Scientist: A histidine sits just after two glycines in one loop of our target, an exonuclease domain-containing protein from the Parcubacteria group. We start with a 66-residue minibinder against that site.

The target is: MKFLKDILVIDFEGGHYKPKQLGAVLLDKETLEEKDRFVSYIYLDMQGVPSLKSGITQDMLNSAPQPDEVAKKFYKKFGTNVFIASFVSDLDIQHLRNIMNKAGINPLEYDYHTLDIWPIAYIYLLKNGYEGNYDSENIFQAFGFPPRGNHDALEDARITASILRKITFDLTNS

The starting binder is: MEKVLALVASKGFNDYQLDVVEDFLQFMVANGYDPDSPGDRHRAFAVYEKLITEPDQAVLRQLLRE

How do they meet?

Colleague: The binder's second helix lies against two target loops, one carrying His16 and Tyr17, the other running through Val49, Pro50, Leu52 and Lys53. Every structure and outcome here is computed, not measured.

Scientist: The first trial mutates the binder with Leu5→Phe and Asp15→Gln. Is that an improvement?

Colleague: No, it's a predicted step backward. Leu5, in the first helix, rests on the target's Pro50, while Asp15, in the second, touches its Lys53 and forms a salt bridge with its Arg148. The variant has no reliable placement. Either the added bulk or the lost charge could be responsible.

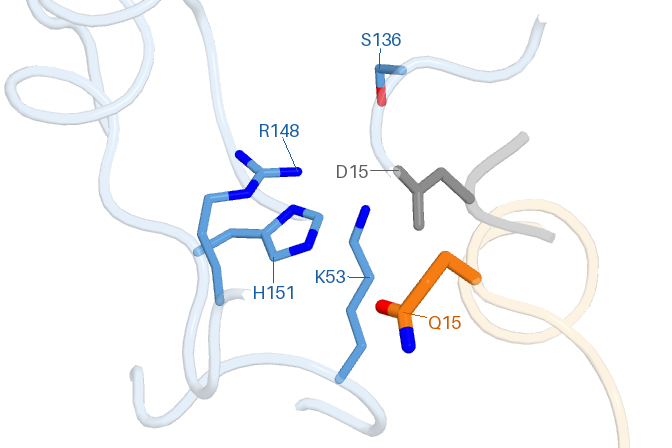
Asp15→Gln near the target's Lys53, Arg148 and His151, with the old side chain gray, the new one orange and target residues blue. Dashes in these pictures mark polar contacts in a single prediction; a bond that most other predictions lack is treated as absent in the text.

Scientist: Does Gln62→Arg make a better binder?

Colleague: No, the two are predicted to be on par. Neither side chain at this fourth-helix position keeps contact with the target, so we stay with the starting sequence.

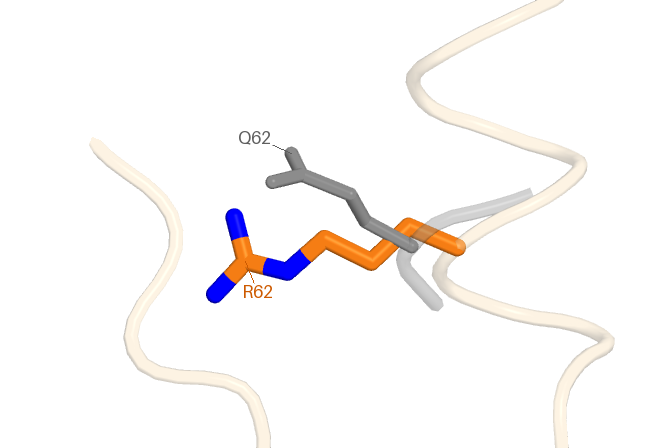
Gln62→Arg, with no target residue close enough to draw.

Scientist: What does Leu5→Asp do to affinity?

Colleague: It lowers the predicted affinity sharply. Leucine covers the nonpolar ring of the target's Pro50, but with aspartate no convincing complex emerges. Burying a charge there is probably costly, and the binder's own packing may suffer too.

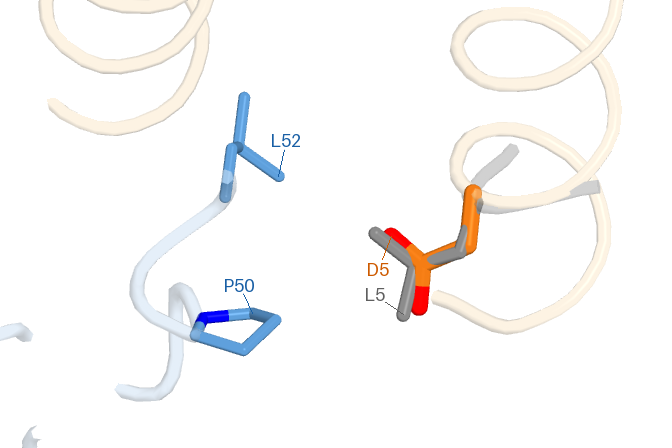
Leu5→Asp beside the target's Pro50 and Leu52.

Scientist: Are Leu5→Ile and Tyr16→Phe together a gain, a loss or neutral?

Colleague: Neutral, as modelled. Isoleucine still meets the target's Pro50, and phenylalanine, in the second helix, still lies against its His16. The binder's Asp56 adds a hydrogen bond to that histidine. Both mutations preserve the character of the side chain, which may explain the tolerance, but neither is kept.

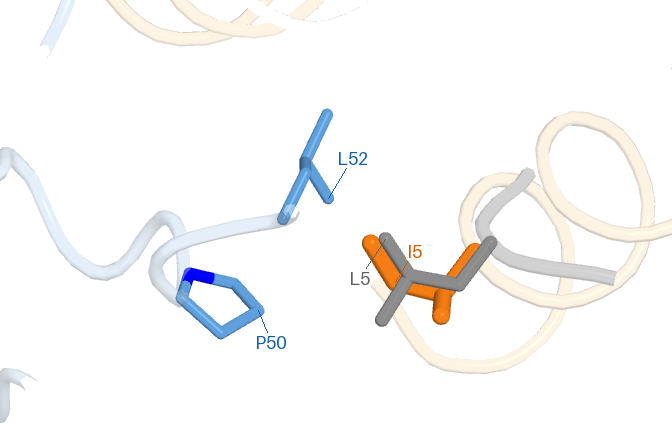
Leu5→Ile beside the target's Pro50 and Leu52.

Scientist: Do Asp19→Glu, Glu22→Met and Gln26→Met improve on the working design?

Colleague: No, they're a large step backward in the prediction. All three are in the second helix. Asp19 forms a salt bridge with the target's Lys53. Glu22 forms another with its Lys20 and hydrogen-bonds to its Leu52 backbone, and Gln26 lies against its Met46, Gln47 and Val49. The variant finds no dependable position. Methionine cannot replace Glu22's polar bonds, though that mutation isn't isolated.

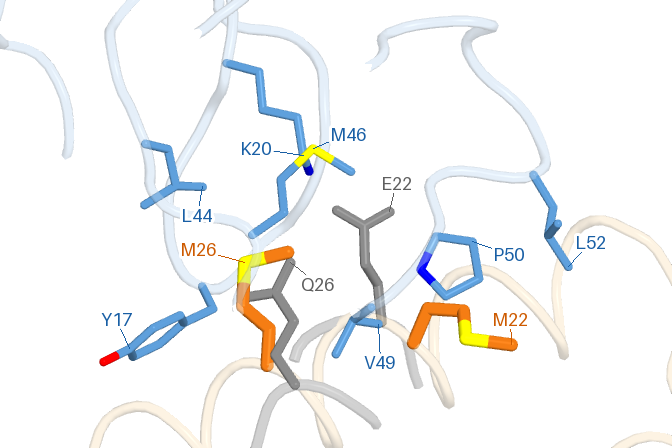
Gln26→Met and Glu22→Met near the target's Lys20, Met46, Val49 and Leu52.

Scientist: Is the version with Tyr16→His, Leu25→Tyr and Asp56→Ser a better binder?

Colleague: No, it's predicted to be far poorer. The original residues respectively touch the target's His16, nestle against its Val49 and hydrogen-bond to its Tyr17. With all three changed, the placement is too uncertain to say which contact matters.

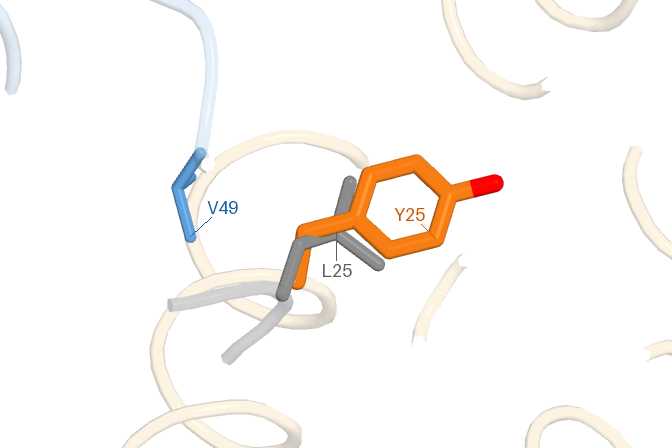
Leu25→Tyr beside the target's Val49.

Scientist: What does Leu25→Tyr alone do to affinity?

Colleague: It greatly lowers the computed affinity. Leucine, in the second helix, makes a compact hydrophobic contact with the target's Val49, while tyrosine leaves no trustworthy arrangement. Its large, polar-tipped ring probably doesn't fit. This mutation could account for the previous result by itself.

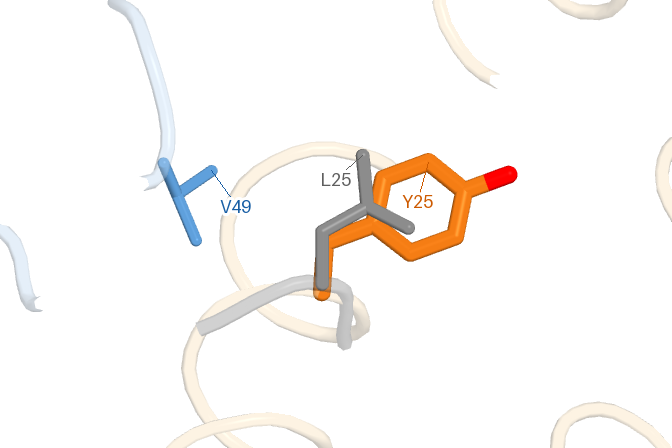
Leu25→Tyr as a single mutation, next to the target's Val49.

Scientist: How would you label Met1→Tyr, Leu18→Ala and Val20→Ala?

Colleague: As a predicted loss. The binder's first residue shifts from the target's Val49 to its Pro50. In the second helix, Leu18 contacts the target's Leu52 and Lys53, whereas alanine only grazes Leu52. Position 20 brushes the target's His16 either way. New contacts, from the binder's Leu5 to the target's Leu52 and from its Ile52 and Thr53 to the target's Tyr17, don't compensate. Reduced hydrophobic cover at position 18 is one plausible cause.

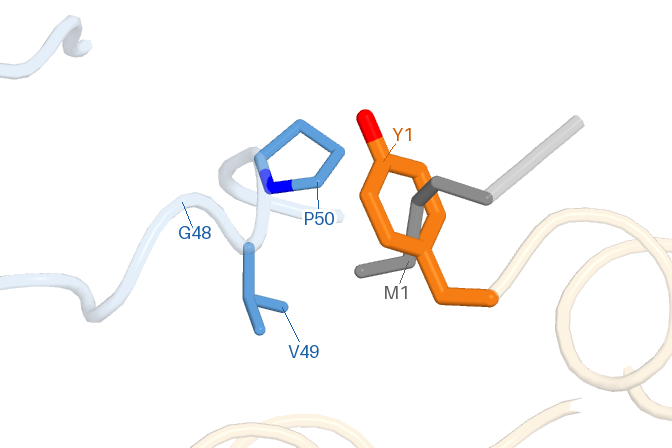
Met1→Tyr near the target's Gly48, Val49 and Pro50.

Scientist: Is Tyr16→His alone an improvement?

Colleague: No, it's on par in the prediction. The smaller ring only skims the target's His16. The binder's Asp15 picks up the target's His151, and its Leu18 lets go of the target's Lys53. Tyrosine itself seems dispensable, although the working design retains it.

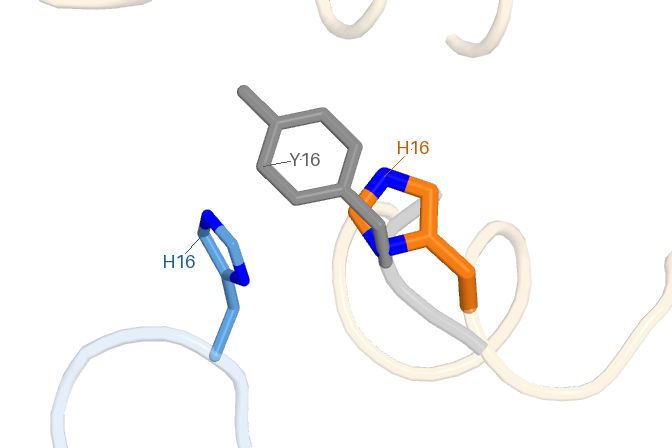
The binder's Tyr16→His beside the target's His16.

Scientist: Do Gln26→Ile and Glu49→Lys give a better binder?

Colleague: Yes, a better one by prediction, and this becomes the working design. Isoleucine keeps glutamine's contacts with the target's Met46, Gln47 and Val49 and adds its Lys18. A branched hydrocarbon plausibly suits that largely nonpolar patch. Position 49, in the third helix, has no lasting contact before or after, but the credit belongs to the pair.

Elsewhere, the binder's Asp23, Ile52 and Asp56 gain contacts with the target's Lys18, Tyr17 and His16, respectively. Its Leu18 leaves the target's Lys53, and its Asp15 loses the salt bridge to Arg148, which therefore looks nonessential.

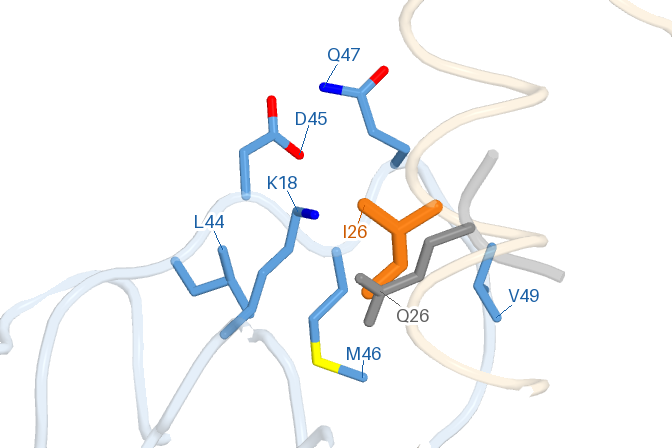
Gln26→Ile among the target's Lys18, Met46, Gln47 and Val49.

Scientist: What does Phe27→Trp do to affinity?

Colleague: It raises the predicted affinity, so we carry it forward. Phenylalanine at this second-helix position has no stable target contact, and the larger tryptophan just reaches the target's Lys18. Meanwhile the binder's Asp56 loses its hydrogen bond to the target's His16. These contacts don't really explain the gain.

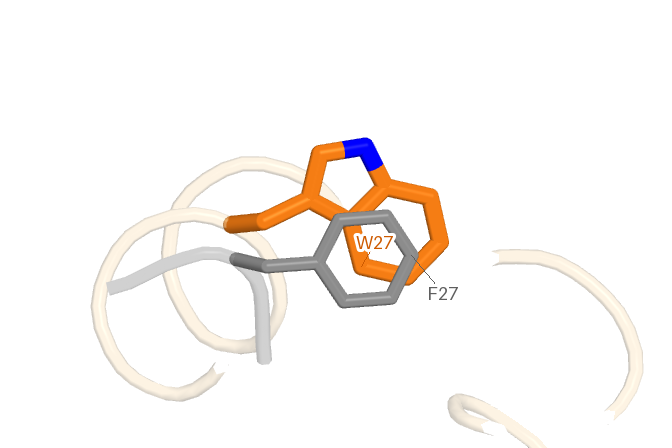
Phe27→Trp, with no target residue near enough to be drawn.

Scientist: Gain, loss or neutral for Tyr16→Arg, Glu22→Arg and Ile26→Glu?

Colleague: A large modelled loss. The mutations remove the ring beside the target's His16, put a positive charge where glutamate pairs with its Lys20, and bring an acid to the patch around its Met46 and Val49. No credible complex results, and any of the three could contribute.

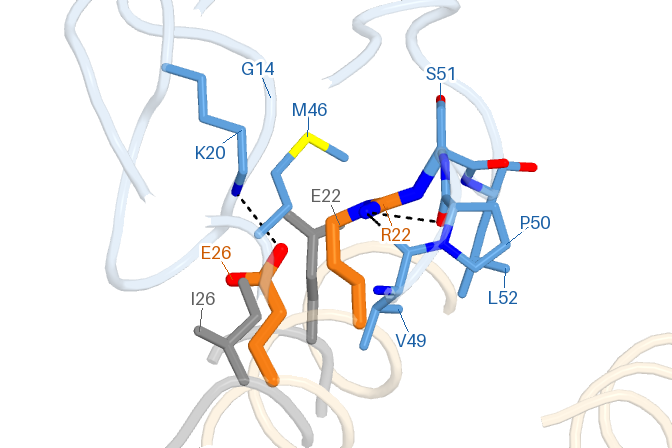
Glu22→Arg and Ile26→Glu near the target's Lys20, Met46, Val49 and Leu52.

Scientist: Are Glu22→Pro and Ile52→Val an improvement?

Colleague: No, the prediction takes a big step backward, and the binder's position becomes uncertain. Proline cannot reproduce glutamate's bonds to the target's Lys20 and Leu52, and it tends to disrupt helices. Shortening the binder's Ile52, a loop residue against the target's Tyr17, looks milder but isn't tested separately.

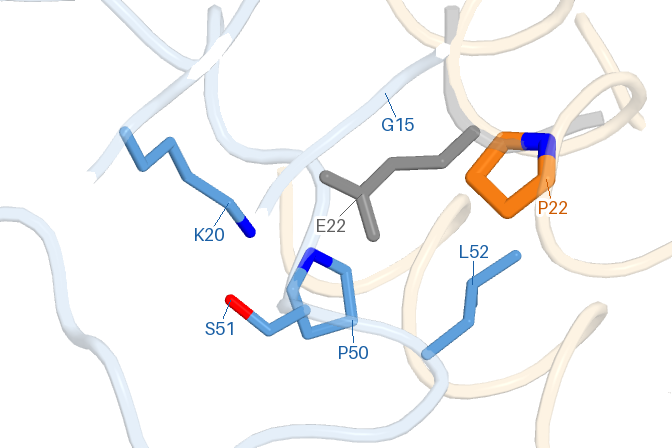
Glu22→Pro, laid onto the earlier design's pose, near the target's Lys20, Ser51 and Leu52.

Scientist: Is the binder better with Glu22→Gln, Asp23→Val and Tyr48→Val?

Colleague: No, it's expected to be much poorer. Glutamine hydrogen-bonds to the backbone of the target's Pro50 and Leu52 but loses the salt bridge to its Lys20. Asp23, in the second helix, touches the target from Gly15 to Lys18 and hydrogen-bonds to the His16 and Tyr17 backbone, whereas valine merely touches Tyr17.

In the third helix, position 48 gives up its faint contact with that tyrosine. The binder's Ile26 and Ile52 also lose the target's Lys18 and Tyr17, respectively. Removing the two acids is the likeliest cause, though their shares are unknown.

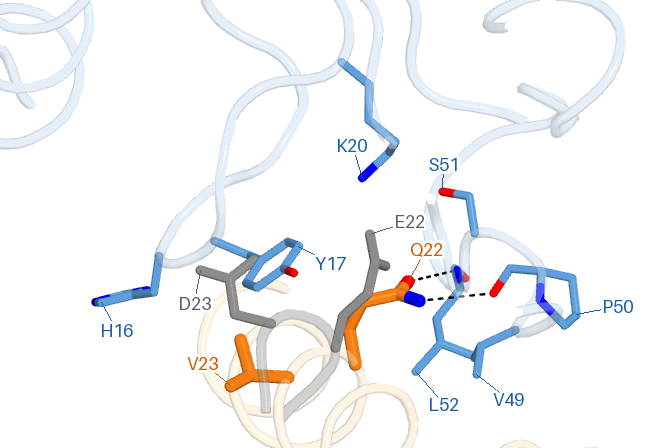
Glu22→Gln and Asp23→Val near the target's His16, Tyr17, Lys20 and Leu52.

Scientist: What does Tyr16→Lys do to affinity?

Colleague: It lowers it, according to the prediction. Tyrosine lies against the target's His16, but lysine holds no contact, and a regained hydrogen bond from the binder's Asp56 to that histidine doesn't make up for it. Given the phenylalanine and histidine results, this position seems to prefer a ring to a flexible, positively charged chain.

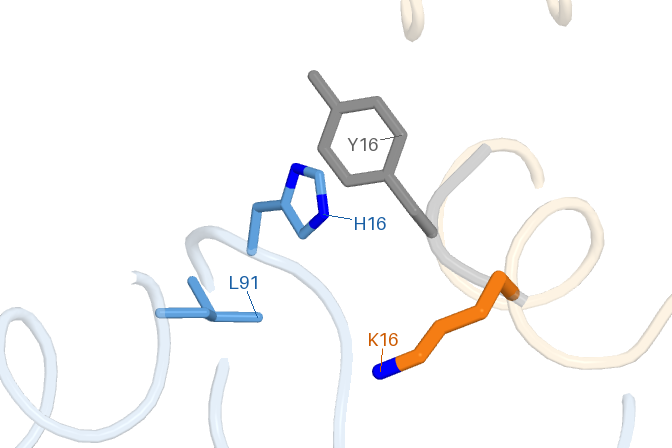
Tyr16→Lys near the target's His16 and Leu91.

Scientist: And your label for Thr53→Pro, Pro55→Tyr and Ala58→Glu?

Colleague: A predicted gain, and all three are kept. Loop position 53 only brushes the target's Tyr17 before and after, and positions 55 and 58, in the fourth helix, make no persistent target contact. The contacts don't account for this result. A change in the binder's local shape or rigidity is possible.

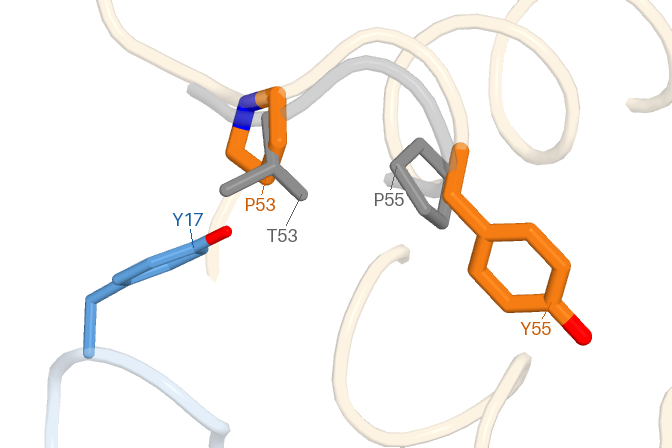
Thr53→Pro and Pro55→Tyr, with the target's Tyr17.

Scientist: Which design is best overall?

Colleague: That one, carrying Gln26→Ile, Phe27→Trp, Glu49→Lys, Thr53→Pro, Pro55→Tyr and Ala58→Glu. It is predicted to bind far better than the start, with a confidently modelled interface.

Its sequence is: MEKVLALVASKGFNDYQLDVVEDFLIWMVANGYDPDSPGDRHRAFAVYKKLIPEYDQEVLRQLLRE

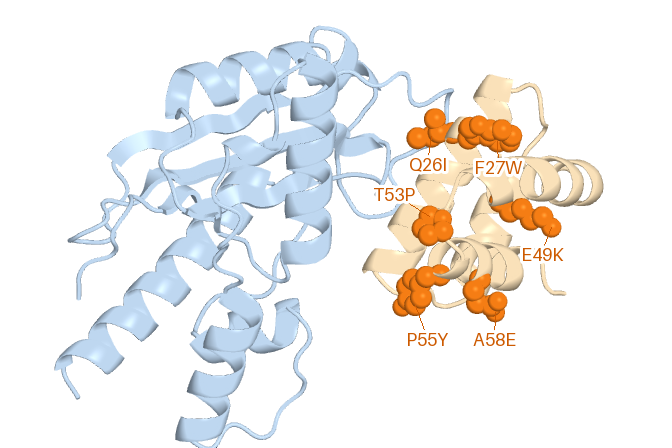
The final complex, with the target pale blue, the binder pale orange and the side chains that differ from the start as orange spheres.

Scientist: So what does this target want from a binder?

Colleague: The predictions favor a helix that combines acids with compact hydrophobic side chains. The binder's Asp19 and Glu22 pair with the target's Lys53 and Lys20, and its Asp23 bonds to the backbone of the target's His16 and Tyr17. Those acids are only ever mutated alongside other residues, but every such variant fares much worse.

The binder's Leu5, Leu18, Val21, Leu25 and Ile26 cover the target's nonpolar stretch from Met46 to Leu52. A ring suits binder position 16, while its Ile52 and Asp56 hold the target's Tyr17. The predictions argue against aspartate at binder position 5, lysine at 16, tyrosine at 25, and stripping the acids from the second helix.